# Reading a nanobody interface, one side chain at a time

A leucine at the end of a helix, right beside an aspartate, is the landmark of this site on a DUF1127 domain-containing protein from Rhodobacterales. Our binder is a nanobody of 125 residues. Every structure and binding effect described here is computed, and none is measured.

Target sequence: MAYTNTNVAPSLTQRFAGLRKQIADAAAKRRVYRNTVNELSALTNRELADLGISRSMIRSIATEAAYGN

Starting nanobody: EVQLVESGGGLVQAGGSLRLFCAASGFTESSLTMAWLRQAPGKRREWVAYIYTSGLTYYADSVRDRFTISRDNAKNTVSLQMNSLKPEDTAIYFCAAFQLRDLVAVYRGGDPAHWGQGTQVTVSS

Predicted structure:
Amino acid sequence: MAYTNTNVAPSLTQRFAGLRKQIADAAAKRRVYRNTVNELSALTNRELADLGISRSMIRSIATEAAYGN
Amino acid sequence: EVQLVESGGGLVQAGGSLRLFCAASGFTESSLTMAWLRQAPGKRREWVAYIYTSGLTYYADSVRDRFTISRDNAKNTVSLQMNSLKPEDTAIYFCAAFQLRDLVAVYRGGDPAHWGQGTQVTVSS
């Protein structure tokens, strides 16, 4: 017998759904960070200079792209 | 709805100056990178200048020291001051906005998430 018994308080299912969303959101941001690092790291020094970026800036740019800081 | 509207283009003699403006509206996210791109007849789209939300600026080598990008956060506008214009600067100039994560894709010729209709700049010799 599969049913949820949710009357007044949030069910365990609702709390798991909230946690799952938080994990998925964090994973999505981490993927943006890693993808941005990978893309910028694959550029030549000339291509980075075309964008106004040094290699030392790559991680800070990826952080801004993923997390908006 | 996001809109970018360019203005300020026109015909100018070599050595002259123009100032382009880009009015941005409808954005729900204020952290977008803003840029000017250009495309001359028969040529690929070219990166001109961009400005981060932090205020850091970058310019293509061909326009460095002649063009200045600036941002007015109060008016939600970006401008491009173009001095010492050359016939080679003749192009349609586009204002663009995109997420910073798309920087490499836009550099490689991908379309930015938002861009305007463009404004024609013609520099006669």
């Amino acid at each position: 017998m599969a049913y949820t018994n949710t009357n007044v308080a949030p069910s365990l299912t609702q709390r798991f759904a909230g946690l799952r969303k938080q994990i998925a959101d964090a994973a999505a941001k981490r993927r943006v960070y890693r993808n941005t690092v990978n893309e910028l790291s694959a550029l030549t020094n000339r291509e980075l200079a075309d964008l106004g970026i040094s290699r030392s800036m790559i991680r800070s740019i990826a952080t801004e792209a993923a997390y908006g800081n | 709805e996001v809109q970018l509207v360019e203005s300020g283009g026109g015909l100018v003699q070599a050595g002259g100056s123009l100032r382009l403006f880009c009015a941005a509206s409808g954005f729900t996210e204020s952290s977008l990178t803003m840029a000017w791109l250009r495309q001359a007849p028969g040529k690929r789209r070219e990166w001109v200048a961009y400005i981060y939300t932090s205020g850091l600026t970058y310019y293509a080598d061909s326009v460095r020291d002649r063009f200045t990008i600036s941002r007015d956060n109060a008016k939600n506008t970006v401008s491009l001051q173009m001095n010492s214009l050359k016939p080679e600067d003749t192009a349609i100039y586009f204002c663009a906005a995109f997420q910073l994560r798309d920087l490499v894709a836009v550099y490689r010729g991908g379309d930015p998430a938002h861009w305007g209709q463009g404004t024609q700049v013609t520099v006669s010799s």

Numbering runs sequentially along each chain and follows no antibody scheme. That leucine is the target's L51, and the nanobody approaches it with its CDR2 and CDR3 loops and the framework residue W47.

## CDR3 and CDR2 against the target's helices

Step 1. Is the nanobody's L100S variant likely to gain or lose affinity?

Result: It is likely to lose a great deal. In CDR3, L100 rests against the target's I61, E64 and A65, whereas serine reaches only A65. A new hydrogen bond from the binder's T53 backbone to the target's E64 apparently cannot make up for the lost nonpolar packing.

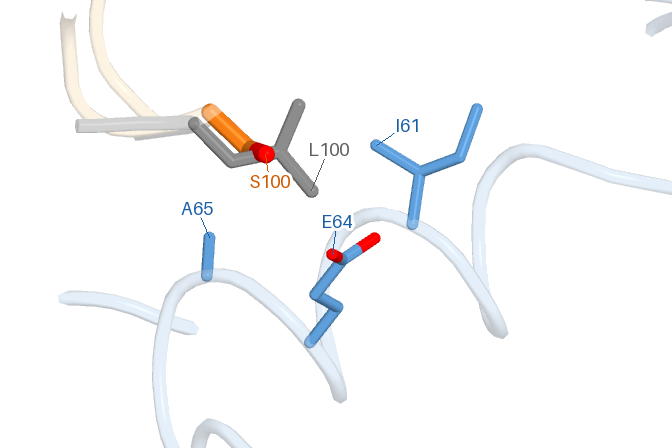
L100S beside target residues I61, E64 and A65, with the old side chain gray, the new one orange and the target's residues blue. Throughout, dashed lines are the polar contacts of just the one model drawn; the description keeps to bonds found in a majority of the models.

Step 2. Suppose we swap in Y58I. Would that be an upgrade for binding?

Result: No, the prediction is more of a wash, so Y58 stays. This CDR2 tyrosine touches the target's L51 and G52, and isoleucine keeps only G52. The ring's contact with L51 seems dispensable.

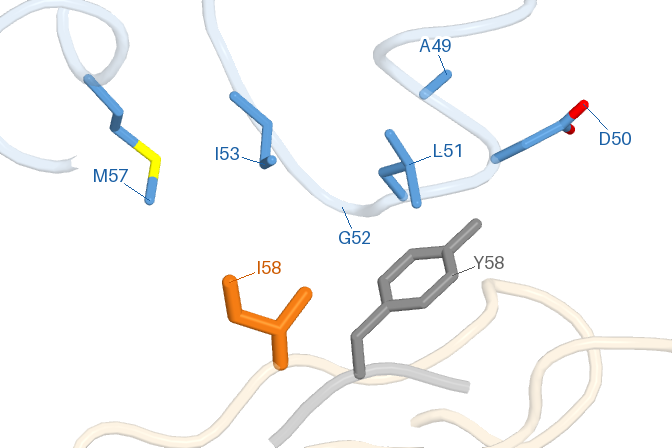
Y58I with target residues A49, D50, L51, G52, I53 and M57.

Step 3. Is Y107N a neutral change as far as binding goes?

Result: No, it is predicted to be highly detrimental. Y107 in CDR3 lies against the target's E47, D50 and L51 and hydrogen-bonds to D50. With asparagine, the binder cannot be placed reliably. A short amide probably cannot supply the ring's surface and reach.

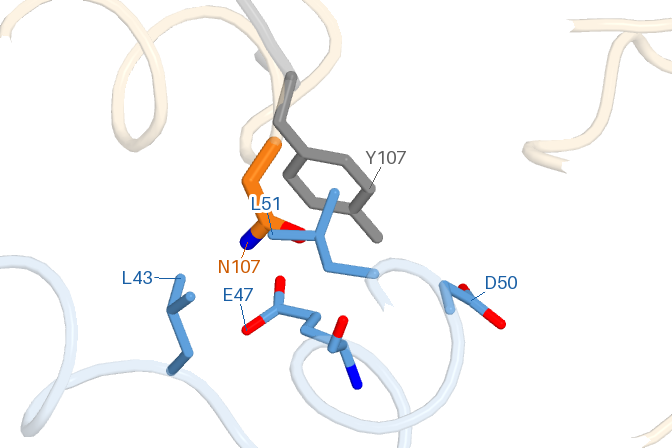
Y107N with target residues L43, E47, D50 and L51.

Step 4. How would you describe the impact of L103R on binding?

Result: Strongly negative, most likely. L103 in CDR3 meets the target's L51, leucine against leucine, while the arginine variant has no dependable binding arrangement. A long, charged side chain plausibly fits poorly in this oily spot.

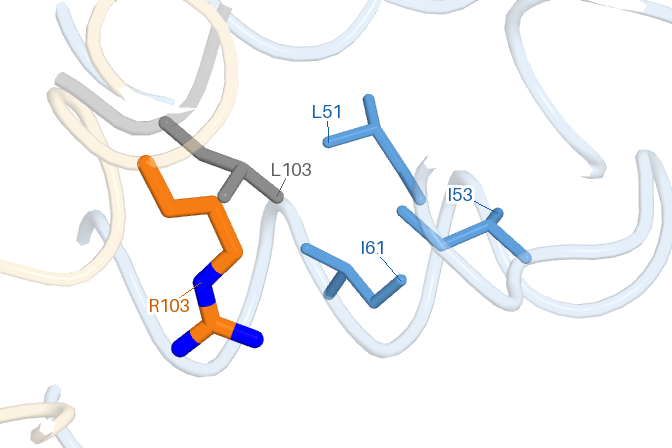
L103R, with the variant laid onto the earlier design's pose, near target residues L51, I53 and I61.

## Along CDR2

Step 5. Would you expect L56N to gain or lose affinity for the target?

Result: A gain is predicted, and L56N enters the best design so far. Neither residue makes a lasting contact with the target, so the contacts do not explain the improvement.

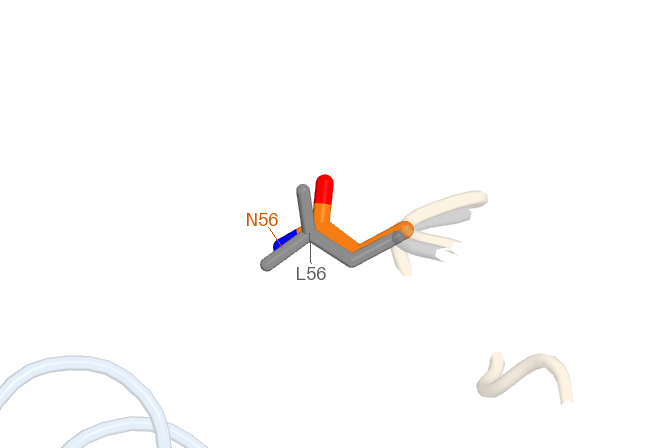
L56N, with the old binder laid onto the new pose and no target residue close enough to draw.

Step 6. Suppose we now introduce Y50M. Is that an upgrade?

Result: No, it is modelled as a large downgrade. The binder's Y50 hydrogen-bonds to the backbone of the target's L51, and with methionine the binder's placement becomes uncertain. Methionine has neither the hydroxyl nor the rigid ring, and either loss could matter.

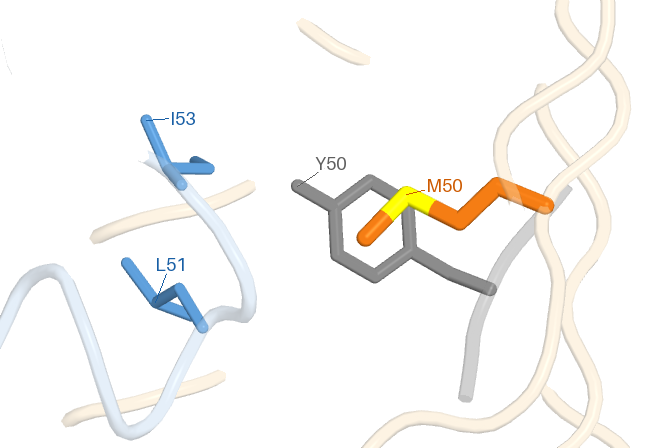
Y50M with target residues L51 and I53.

Step 7. Is Y52H neutral for binding?

Result: No, it is predicted to be beneficial, and we keep it alongside L56N. The binder's Y52 leans on the target's E64, while histidine holds no consistent contact in this model. The smaller ring may be easier to accommodate, but the contacts offer no clear reason.

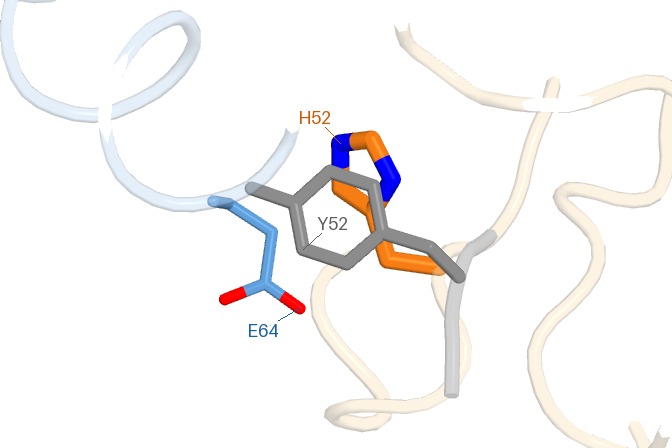
Y52H with target residue E64.

## The far end of CDR3 and the target's C-terminus

Step 8. What impact would you expect from P112K?

Result: Positive, most likely, and it joins L56N and Y52H in the best design so far. Neither proline nor lysine at this CDR3 position steadily touches the target. Elsewhere, the binder's S31 gains packing and a hydrogen bond with the target's N69, and binder Y58 picks up target I53. The binder's D61 loses its contacts with the target's A49. Replacing a rigid proline may let the nanobody settle differently.

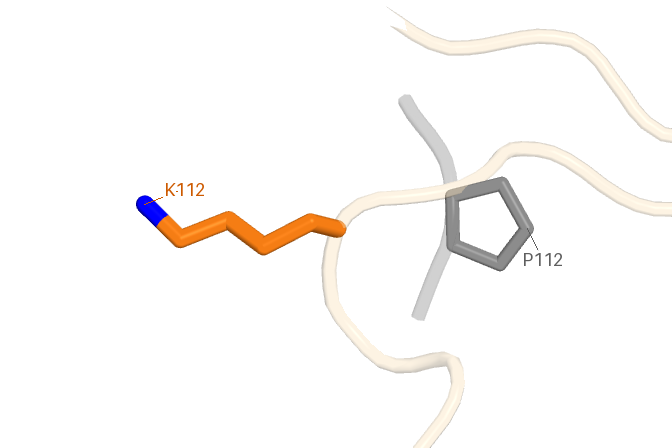
P112K, with no target residue close enough to draw.

Step 9. Is the H52L variant likely to gain or lose affinity?

Result: Likely neither, so H52 stays. In the best design so far, the binder's H52 now touches the target's E64 and hydrogen-bonds to both E64 and the N69 backbone. Leucine keeps only the E64 packing, and binder S31 also lets go of N69. A new hydrogen bond from the binder's S54 backbone to E64 may compensate.

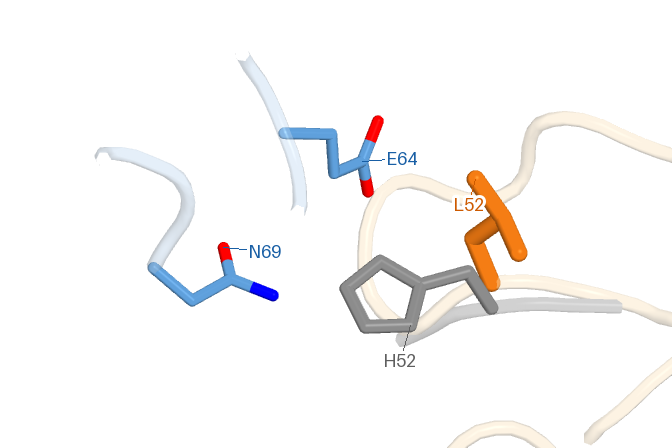
H52L with target residues E64 and N69.

Step 10. Suppose we try T53N, next door in CDR2. Would binding improve?

Result: No, it is predicted to stay about the same, and we retain T53. Threonine hydrogen-bonds to the backbone of the target's N69, which asparagine only grazes. The binder's S31 loses its bond there too. Hydrogen bonds at a chain end may be worth little, since water competes for them.

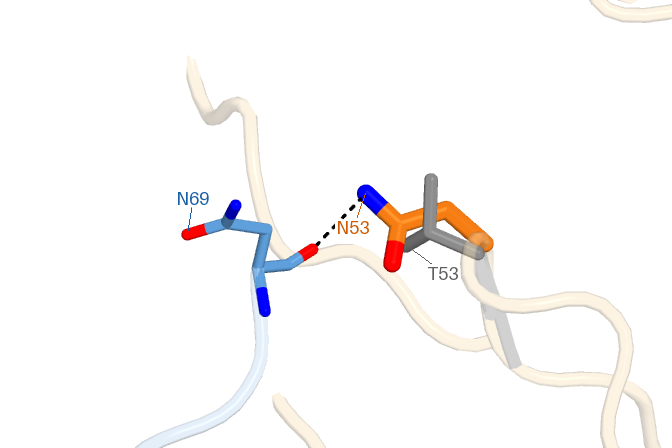
T53N with target residue N69.

## The contact face of CDR3

Step 11. Is R101A a neutral mutation?

Result: Yes, it is predicted to be neutral, and R101 stays. Arginine sits against the target's V32, while alanine only brushes V32, T36, E39 and A65. The long side chain appears to add little overall.

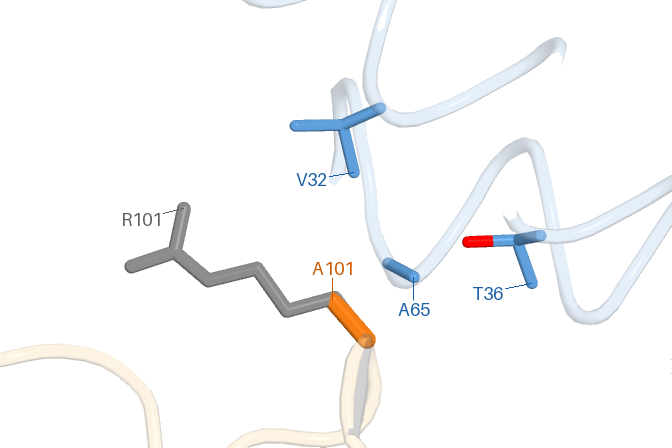
R101A with target residues V32, T36 and A65.

Step 12. How would you describe the effect of L103M?

Result: Negative, most likely. Both side chains touch the target's L51, but branched leucine may fit better than flexible methionine. The binder's S31 also loses the target's N69, although the same loss carries no evident cost in step 9.

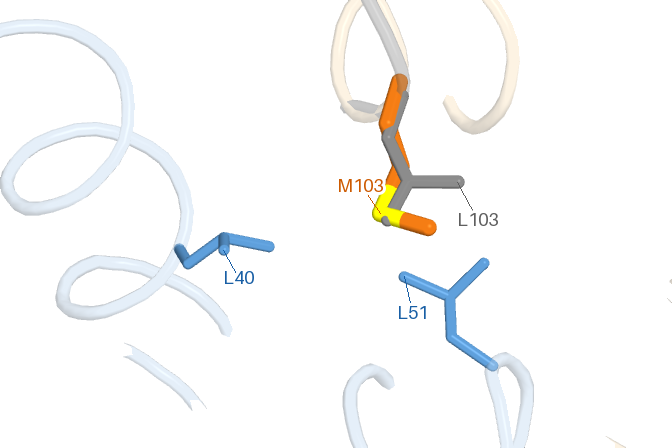
L103M with target residues L40 and L51.

Step 13. Should Y107W gain or lose affinity?

Result: It is expected to lose affinity. Tryptophan keeps the target's E47 and L51 and adds L43, but gives up both the packing and the hydrogen bond with D50. A larger ring is apparently no substitute for tyrosine's shape and hydroxyl.

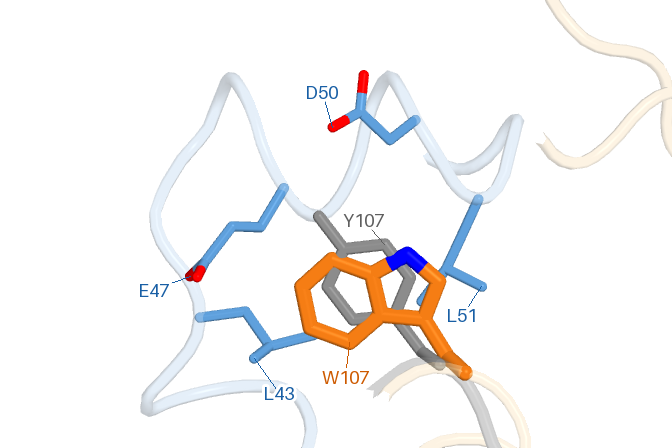
Y107W with target residues L43, E47, D50 and L51.

Step 14. Suppose we swap in V104I. Would that be an upgrade?

Result: No, it is a predicted downgrade. Both residues contact the target's E39, L40 and L43, but with isoleucine the binder's Y58 loses the target's I53. The extra carbon may crowd a snug site and nudge the binder aside.

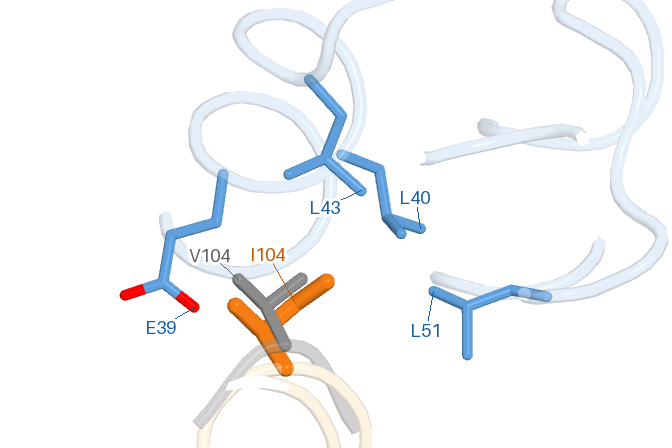
V104I with target residues E39, L40, L43 and L51.

Step 15. Does Y107D leave binding unchanged?

Result: No, it is computed to be detrimental. Of tyrosine's partners on the target, aspartate keeps only L51. Binder V104 also loses target L43, and binder S31 loses target N69. Repulsion from the target's E47 and D50 may contribute, but uncharged asparagine fares badly too, so losing the ring and its hydroxyl is the likelier shared cause.

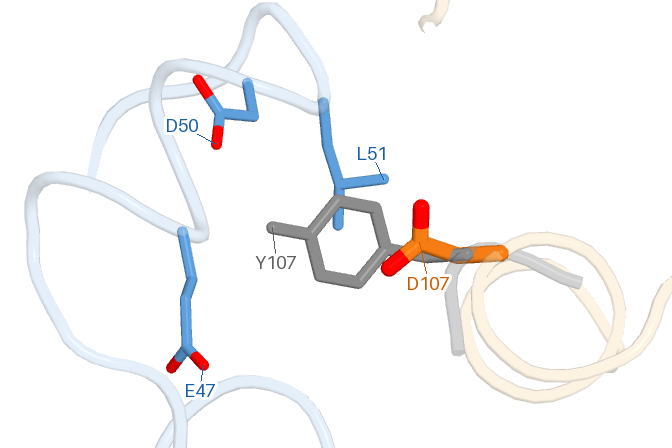
Y107D with target residues E47, D50 and L51.

## CDR1

Step 16. What impact does E29F have on binding?

Result: Negligible, most likely, and E29 stays. Neither side chain keeps a contact with the target. The binder's S31 parts from the target's N69, again with little apparent consequence.

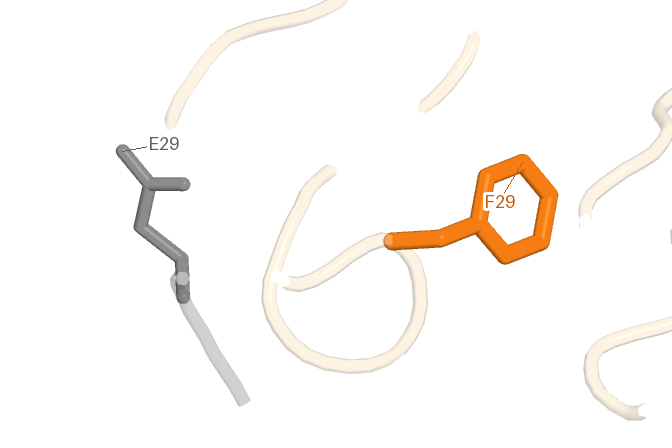
E29F, with the old binder laid onto the new pose and no target residue close enough to draw.

## The whole interface

The best design overall carries L56N, Y52H and P112K. It is predicted to bind far better than the start, and its interface is modelled with confidence.

Final nanobody: EVQLVESGGGLVQAGGSLRLFCAASGFTESSLTMAWLRQAPGKRREWVAYIHTSGNTYYADSVRDRFTISRDNAKNTVSLQMNSLKPEDTAIYFCAAFQLRDLVAVYRGGDKAHWGQGTQVTVSS

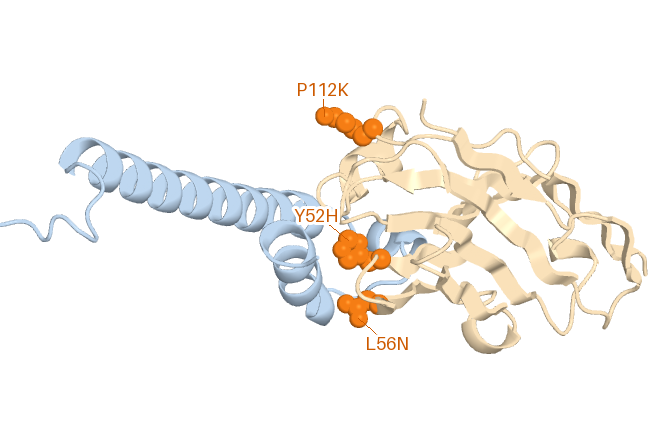
The final complex, with the target pale blue, the binder pale orange and the side chains changed by Y52H, L56N and P112K as orange spheres.

So what does this target want from a binder? The predictions favor surrounding its L51 with nonpolar and aromatic side chains, here the binder's W47, Y50, L103 and Y107, though W47 is untested. The two tyrosines add hydrogen bonds, Y50 to the target's L51 backbone and Y107 to its D50. Nearby, the binder does best with a compact valine at 104, against the target's E39, L40 and L43, and a leucine at 100, against its I61, E64 and A65.

Outside this core, the predictions favor asparagine at binder position 56, histidine or leucine at 52 and lysine at 112, for reasons that are less clear. Positions 29, 53, 58 and 101 each tolerate the one mutation tried. Within the core, the predictions argue against replacing packing residues with small polar or charged ones, and even against swaps as conservative as L103M, V104I and Y107W.